Designing a minibinder for the YEATS domain of fission yeast AF-9

The site on the YEATS domain of the Schizosaccharomyces pombe protein AF-9 homolog poses a mixed chemical problem. An exposed strand offers backbone hydrogen bonds, but acidic and hydrophobic side chains lie side by side along it, and a binder has to accommodate both.

Target sequence: RVSKCQISRPILVGNDAKPLTKEEKEKAPTDHTHTWRIFVEGVDGEDISKWVRKVVFKLHDTYNNPTRTIESPPFEVIETGWGEFDIMVRIFFAPEAHEKALTFYHHLKLHPYGPRMEEMKASGGLVESVQYEEIVFNEPFEYTYKLLSQN

Starting binder, 91 residues: GAFRRHYEAEFDPRTGILYIKVTDIDAEGNRRSKEYELSLEEVRRLDREAREGIAEIGRDEPFDLDALPLELGRRVFRLLMRIVRELRRQQ

Computed backbone of the complex, before any changes:
């Protein structure tokens, strides 16, 4: 471990969603109304796959295979549905980093509400819900230090 | 060890005070929070000092405080990271 060192990186954890088009609704389960995408991304297009090994998304139990493991970018899951629920998002680091996985909970947003409600309705129901987080590596091993300090 | 750092901010335009809550959450879910109250003058000073003190990070444009948003967006998030980091370095 590199003593008295902190290195950090910003990430986004969030979802977007929109109502299904007529064509999409014909192919979706009858009661589904929206398509949505849950994701983990770098800020400003930064490639986080250098230090993120995989991301696990745990969906509502009503989905087939609700634990989704994404091992390469883009770290995302695309689905359809009708309801809002909490998605567990777990970020795993490279084994050489010797860092424990970190867990986020994201409330899936499908419907326009809050301060931007009227704007979202005017844009055909397109919604976004994004959390900005800073991942801090406190006293990282030399593997992580070398990987991130060469940015 | 690795942990996540979450930022919450609220600006009161009547007093010009920026309220910041920084919460660190480790892999076990343990939480540690710290709150700050900063005038816009203090925010400007910290942003300037952070940019002058760290050459490799100081390439971000100065934040226009007259446009301080009511919600956490990309620019506010980066500002908060910079000023909190600088504040803690000075302590």
């Amino acid at each position: 471990r590199v003593s008295k060192c902190q290195i950090s990186r910003p990430i986004l954890v969030g979802n977007d969603a929109k109502p299904l088009t007529k064509e999409e609704k014909e192919k979706a389960p009858t009661d589904h109304t929206h398509t949505w995408r849950i994701f983990v991304e770098g800020v400003d297009g930064e490639d986080i796959s250098k230090w993120v090994r995989k991301v696990v998304f745990k969906l509502h139990d009503t989905y087939n295979n609700p634990t989704r493991t994404i091992e390469s970018p883009p770290f995302e899951v695309i689905e359809t549905g009708w309801g809002e629920f909490d998605i567990m998002v777990r970020i795993f680091f490279a084994p050489e980093a010797h860092e424990k996985a970190l867990t986020f909970y994201h409330h899936l947003k499908l419907h326009p509400y809050g301060p931007r409600m009227e704007e979202m309705k005017a844009s055909g129901g397109l919604v976004e819900s994004v959390q900005y987080e800073e991942i801090v590596f406190n006293e990282p091993f030399e593997y992580t230090y070398k990987l991130l300090s060469q940015n | 060890g690795a942990f996540r750092r979450h930022y919450e901010a609220e600006f009161d335009p009547r007093t010009g005070i920026l309220y910041i809550k920084v919460t660190d959450i480790d892999a076990e879910g343990n939480r540690r929070s710290k709150e700050y109250e900063l005038s816009l003058e203090e925010v400007r000073r910290l942003d300037r000092e952070a940019r002058e003190g760290i050459a490799e990070i100081g390439r971000d444009e100065p934040f226009d405080l007259d446009a301080l948003p009511l919600e956490l967006g990309r620019r506010v998030f980066r500002l908060l990271m910079r000023i909190v980091r600088e504040l803690r370095r000075q302590q």

All structures and binding effects here come from a prediction model, with nothing measured in a laboratory.

At the outset, the binder's first strand pairs with the backbone of target E134, V136 and N138. Its third helix lies against target P10, V43, D44 and Y132, and a loop reaches target K100. Each step applies one or more changes to the current lead, the best design so far.

Step 1. If R4Y goes ahead, the starting design is predicted to be outperformed. In the binder's first strand, arginine forms a salt bridge with target E133, hydrogen bonds to the T103 backbone and touches F104. Tyrosine gives up those polar links and rests against target L102, F104 and E133, suggesting that this partly greasy patch suits a ring better than a charge. R4Y is carried forward.

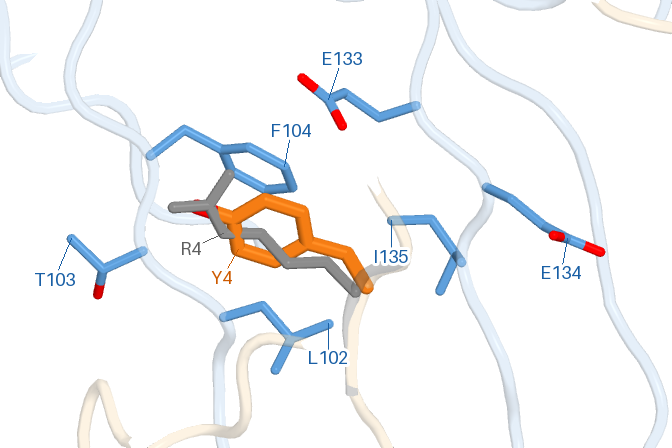
R4Y beside target L102, T103, F104 and E133, with the old side chain gray, the new one orange and target residues blue. In every panel, a dashed line is a polar contact in that particular model; the text counts only contacts that most of the models share.

Step 2. The H6I variant is predicted to bind less tightly than the current lead. The strand histidine lies against target E133 and hydrogen bonds to it, whereas isoleucine only grazes it. A hydrocarbon cannot donate a hydrogen bond to a carboxylate, which probably contributes to the loss. H6 stays.

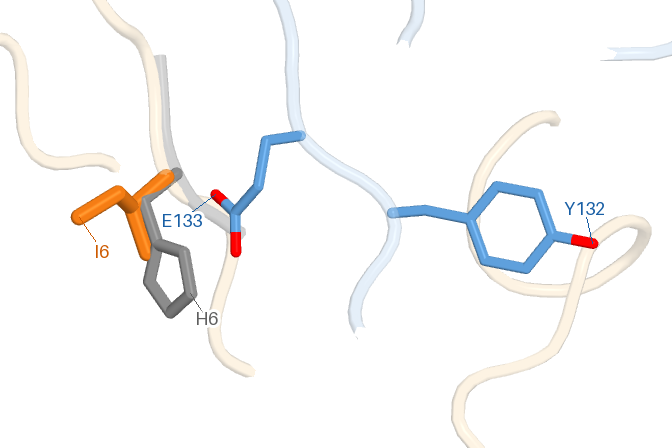
H6I with target Y132 and E133.

Step 3. In the event of G1M, predicted affinity stays about where it is. The binder's first residue keeps its backbone hydrogen bond with target N138, which needs no particular side chain. Methionine adds a contact with target R1, to no evident benefit, and the lead keeps glycine.

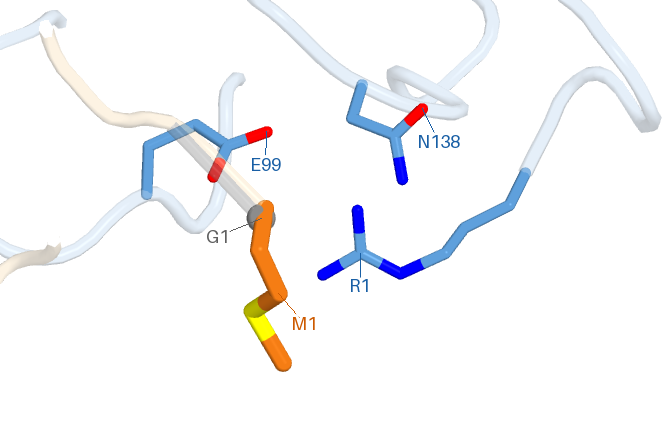
G1M with target R1, E99 and N138.

Step 4. The computed outcome of F3Y+H6R+A67E+M81Y is a large loss. On the binder's strand, Y3 keeps target V136 but loses N138, and R6 makes a salt bridge with target E133 in place of histidine's hydrogen bond. Loop position 67 has no lasting contact either way, while helix residue Y81 touches target Y132 as well as E134. Binder R74 also loses its links to target V43 and its salt bridge to D44. The blame cannot be assigned to any one change, and all are dropped.

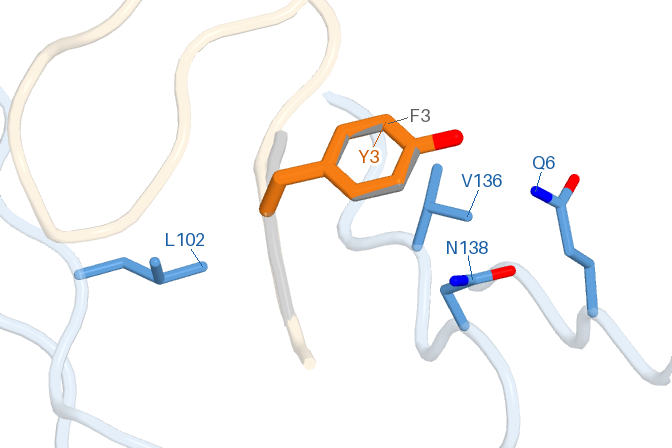
F3Y with target Q6, L102, V136 and N138.

Step 5. Per the model, binding after R5K moves neither up nor down to any real extent. Like arginine, lysine pairs with the backbone of target E134 and leans on E134 and V136. Either long, positive side chain seems to serve beside this acid. The lead is unchanged.

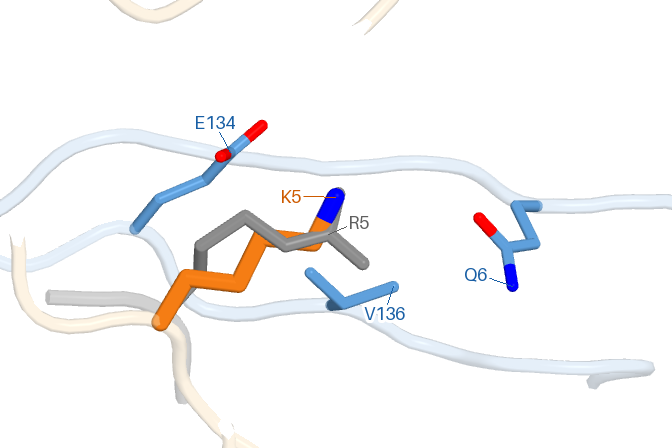
R5K with target Q6, E134 and V136.

Step 6. With F3L+H6Y+R74I+M81Y introduced, predicted affinity falls sharply. Binder L3 keeps its backbone pairing but loses side-chain contact with target V136 and N138. Y6 touches target E133 without a hydrogen bond. In the helix, I74 still meets target V43 and Y132 but cannot form the salt bridge to D44, and Y81 remains against target E134. Several losses may be adding up, and the set is discarded.

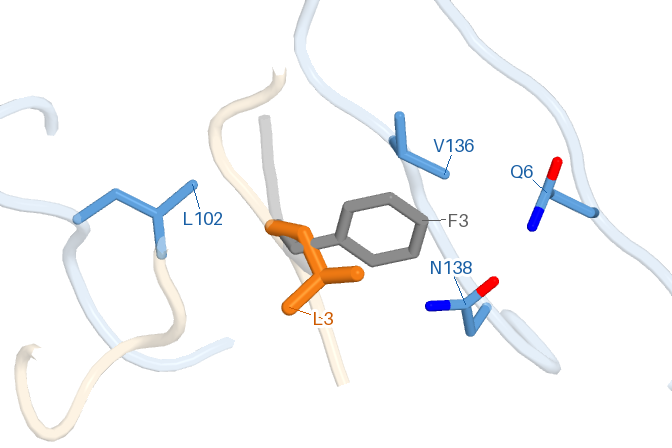
F3L with target Q6, L102, V136 and N138.

Step 7. If M81K goes ahead, the current lead is expected to remain slightly the better binder. Lysine keeps methionine's contact with target E134 and adds a salt bridge, while binder R85 loses its hydrogen bond to target S8. An ion pair has to repay the cost of shedding water, and this one may fall short. The change is not kept.

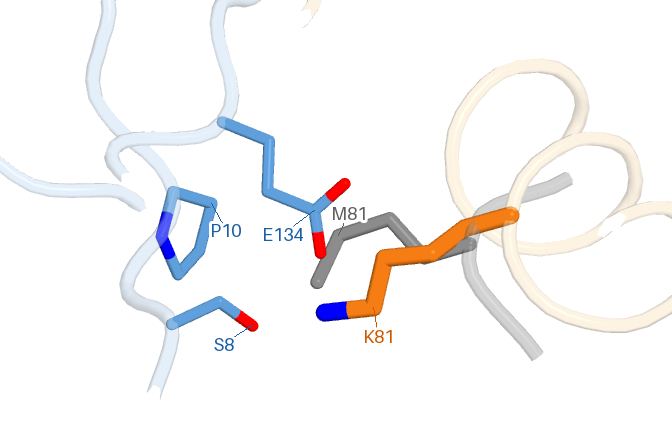
M81K with target S8, P10 and E134.

Step 8. The modelled complex with the H6K variant is less tight than that with the current lead. Despite its complementary charge, lysine hardly reaches target E133, and histidine's hydrogen bond is gone. Taken with H6I, this suggests that the position needs a well-placed hydrogen-bonding group, which a compact ring can supply. H6 stays.

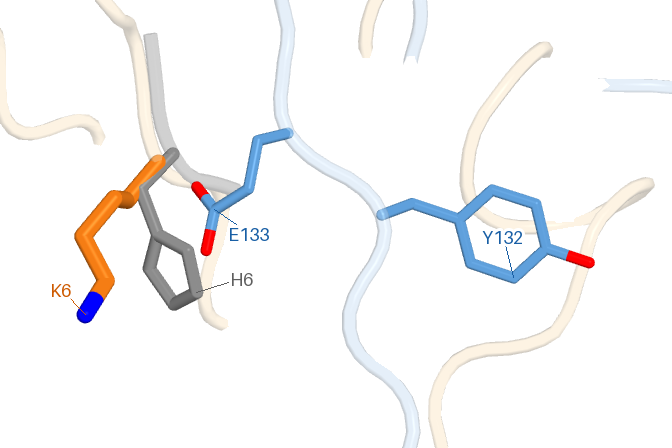
H6K with target Y132 and E133.

Step 9. In the event of F3I, affinity is expected to stay roughly put. Isoleucine retains both the backbone bond and the side-chain contact with target V136, though it no longer touches N138. That part of phenylalanine's reach therefore looks dispensable. With nothing gained, the lead keeps F3.

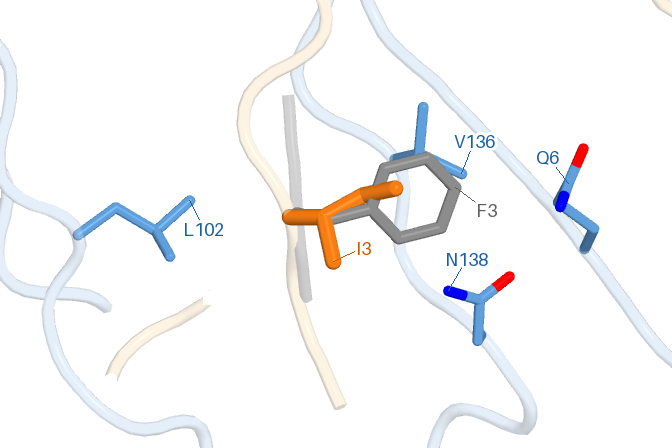
F3I with target Q6, L102, V136 and N138.

Step 10. The predicted outcome of A2F+E56H+G73V+R74Y is a large loss. The model cannot place this binder reliably, so there are no new contacts to interpret. In the lead, binder A2 nestles among target F93, E99 and F137, R74 pairs with target D44, and helix residues E56 and G73 only skim the target. Phenylalanine may be too big for alanine's niche, but this step does not isolate that idea. None of the changes is kept.

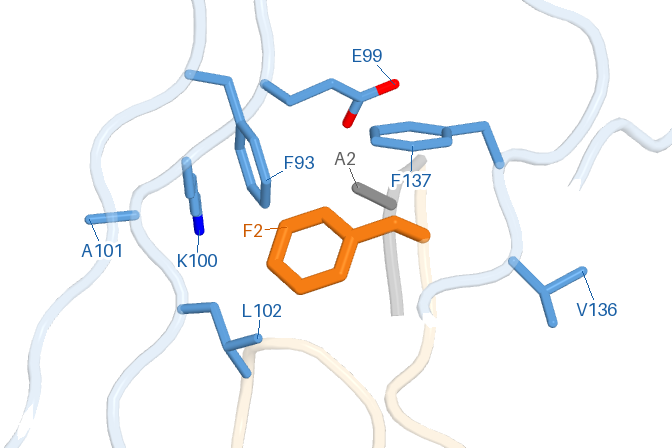
A2F with target F93, E99, L102 and F137.

Step 11. Per the model, binding after A2V+A27Q+E28Y+F77W moves downward. Binder V2 gains target L102 but loses the backbone hydrogen bond to E99. In the loop, Q27 adds a hydrogen bond to the backbone of target K100, while Y28 trades the salt bridge with that lysine for a hydrogen bond. In the helix, W77 loses contact with target E133. The gains apparently fail to cover the losses, and the lead stands.

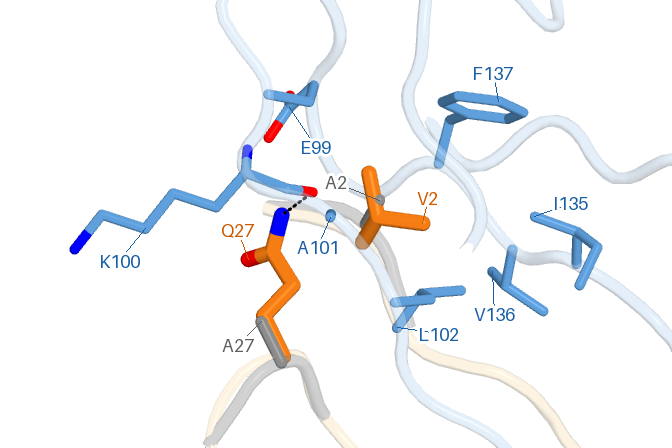
A2V+A27Q with target E99, K100, L102 and F137.

Step 12. With R5K+E61A+D66S+M81L introduced, predicted affinity rises. Binder K5 keeps arginine's contacts, and that change is neutral alone. L81 touches target P10 as well as E134, a plausible hydrophobic gain. Loop positions 61 and 66 make no lasting contact before or after, though removing their acids might ease repulsion from an acidic site. Binder R74 loses its salt bridge with target D44, so that pair seems not to be essential. No single change can take the credit, and all four enter the lead.

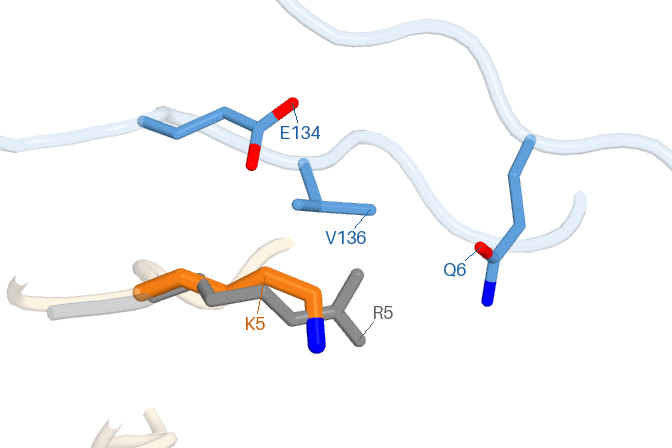
R5K near target Q6, E134 and V136.

Step 13. If G1M goes ahead on this new background, the current lead is predicted to be outperformed. Methionine makes the same backbone bond to target N138 as glycine, and the only gain is a contact between binder A2 and target F93. The contacts do not really explain why a change that is neutral in step 3 helps here. G1M is carried forward.

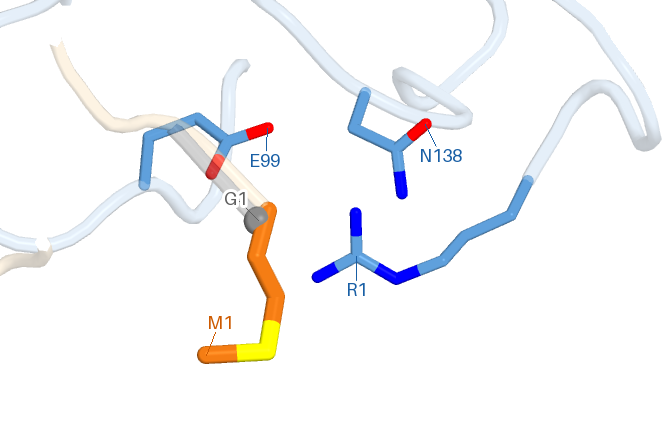
G1M near target R1, E99 and N138.

Step 14. The A2V+A27P+L70S+F77L variant is predicted to bind far less tightly than the current lead. Binder V2 and P27 both pick up target L102, but two helix positions let go. S70 loses leucine's contact with target V130, and L77 holds none of the surface that phenylalanine covers across target P10, L12, V43, Y132 and E133. The binder shifts, and its Y7 loses backbone pairing with target Y132. Lost hydrophobic support is a likely cause, though no change is tested alone. The set is rejected.

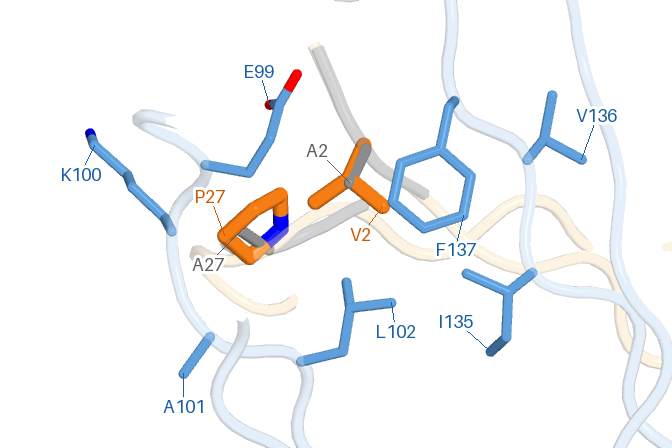
A2V+A27P with target E99, K100, L102 and F137.

The best design overall comes from step 13 and carries G1M+R4Y+R5K+E61A+D66S+M81L. It is predicted to bind far better than the start, with a confidently modelled interface.

Final sequence: MAFYKHYEAEFDPRTGILYIKVTDIDAEGNRRSKEYELSLEEVRRLDREAREGIAEIGRDAPFDLSALPLELGRRVFRLLLRIVRELRRQQ

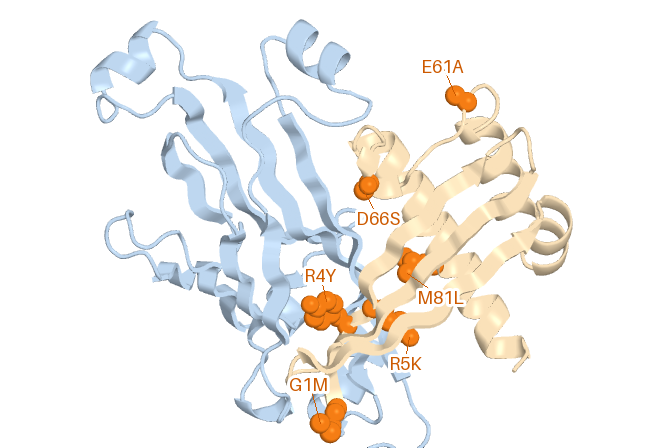
The whole final complex, with the target pale blue, the binder pale orange and side chains that differ from the start as orange spheres.

For this target, the predictions favor a binder strand whose positions 1, 3, 5 and 7 pair with the backbone of target N138, V136, E134 and Y132. The clearest side-chain preferences are tyrosine at binder position 4, against target L102 and F104, and histidine at 6, hydrogen bonded to target E133. Binder position 3 accepts phenylalanine or isoleucine, 5 accepts arginine or lysine, and methionine at 1 helps only in the later background.

More tentatively, since the evidence comes from combined changes, the predictions favor a binder with small A2, acidic E28 facing target K100, uncharged residues at 61 and 66, and a hydrophobic helix face of L70, F77 and L81. They argue against crowding position 2, trimming that helix face, or placing lysine at 6 or 81 simply because a target glutamate is nearby.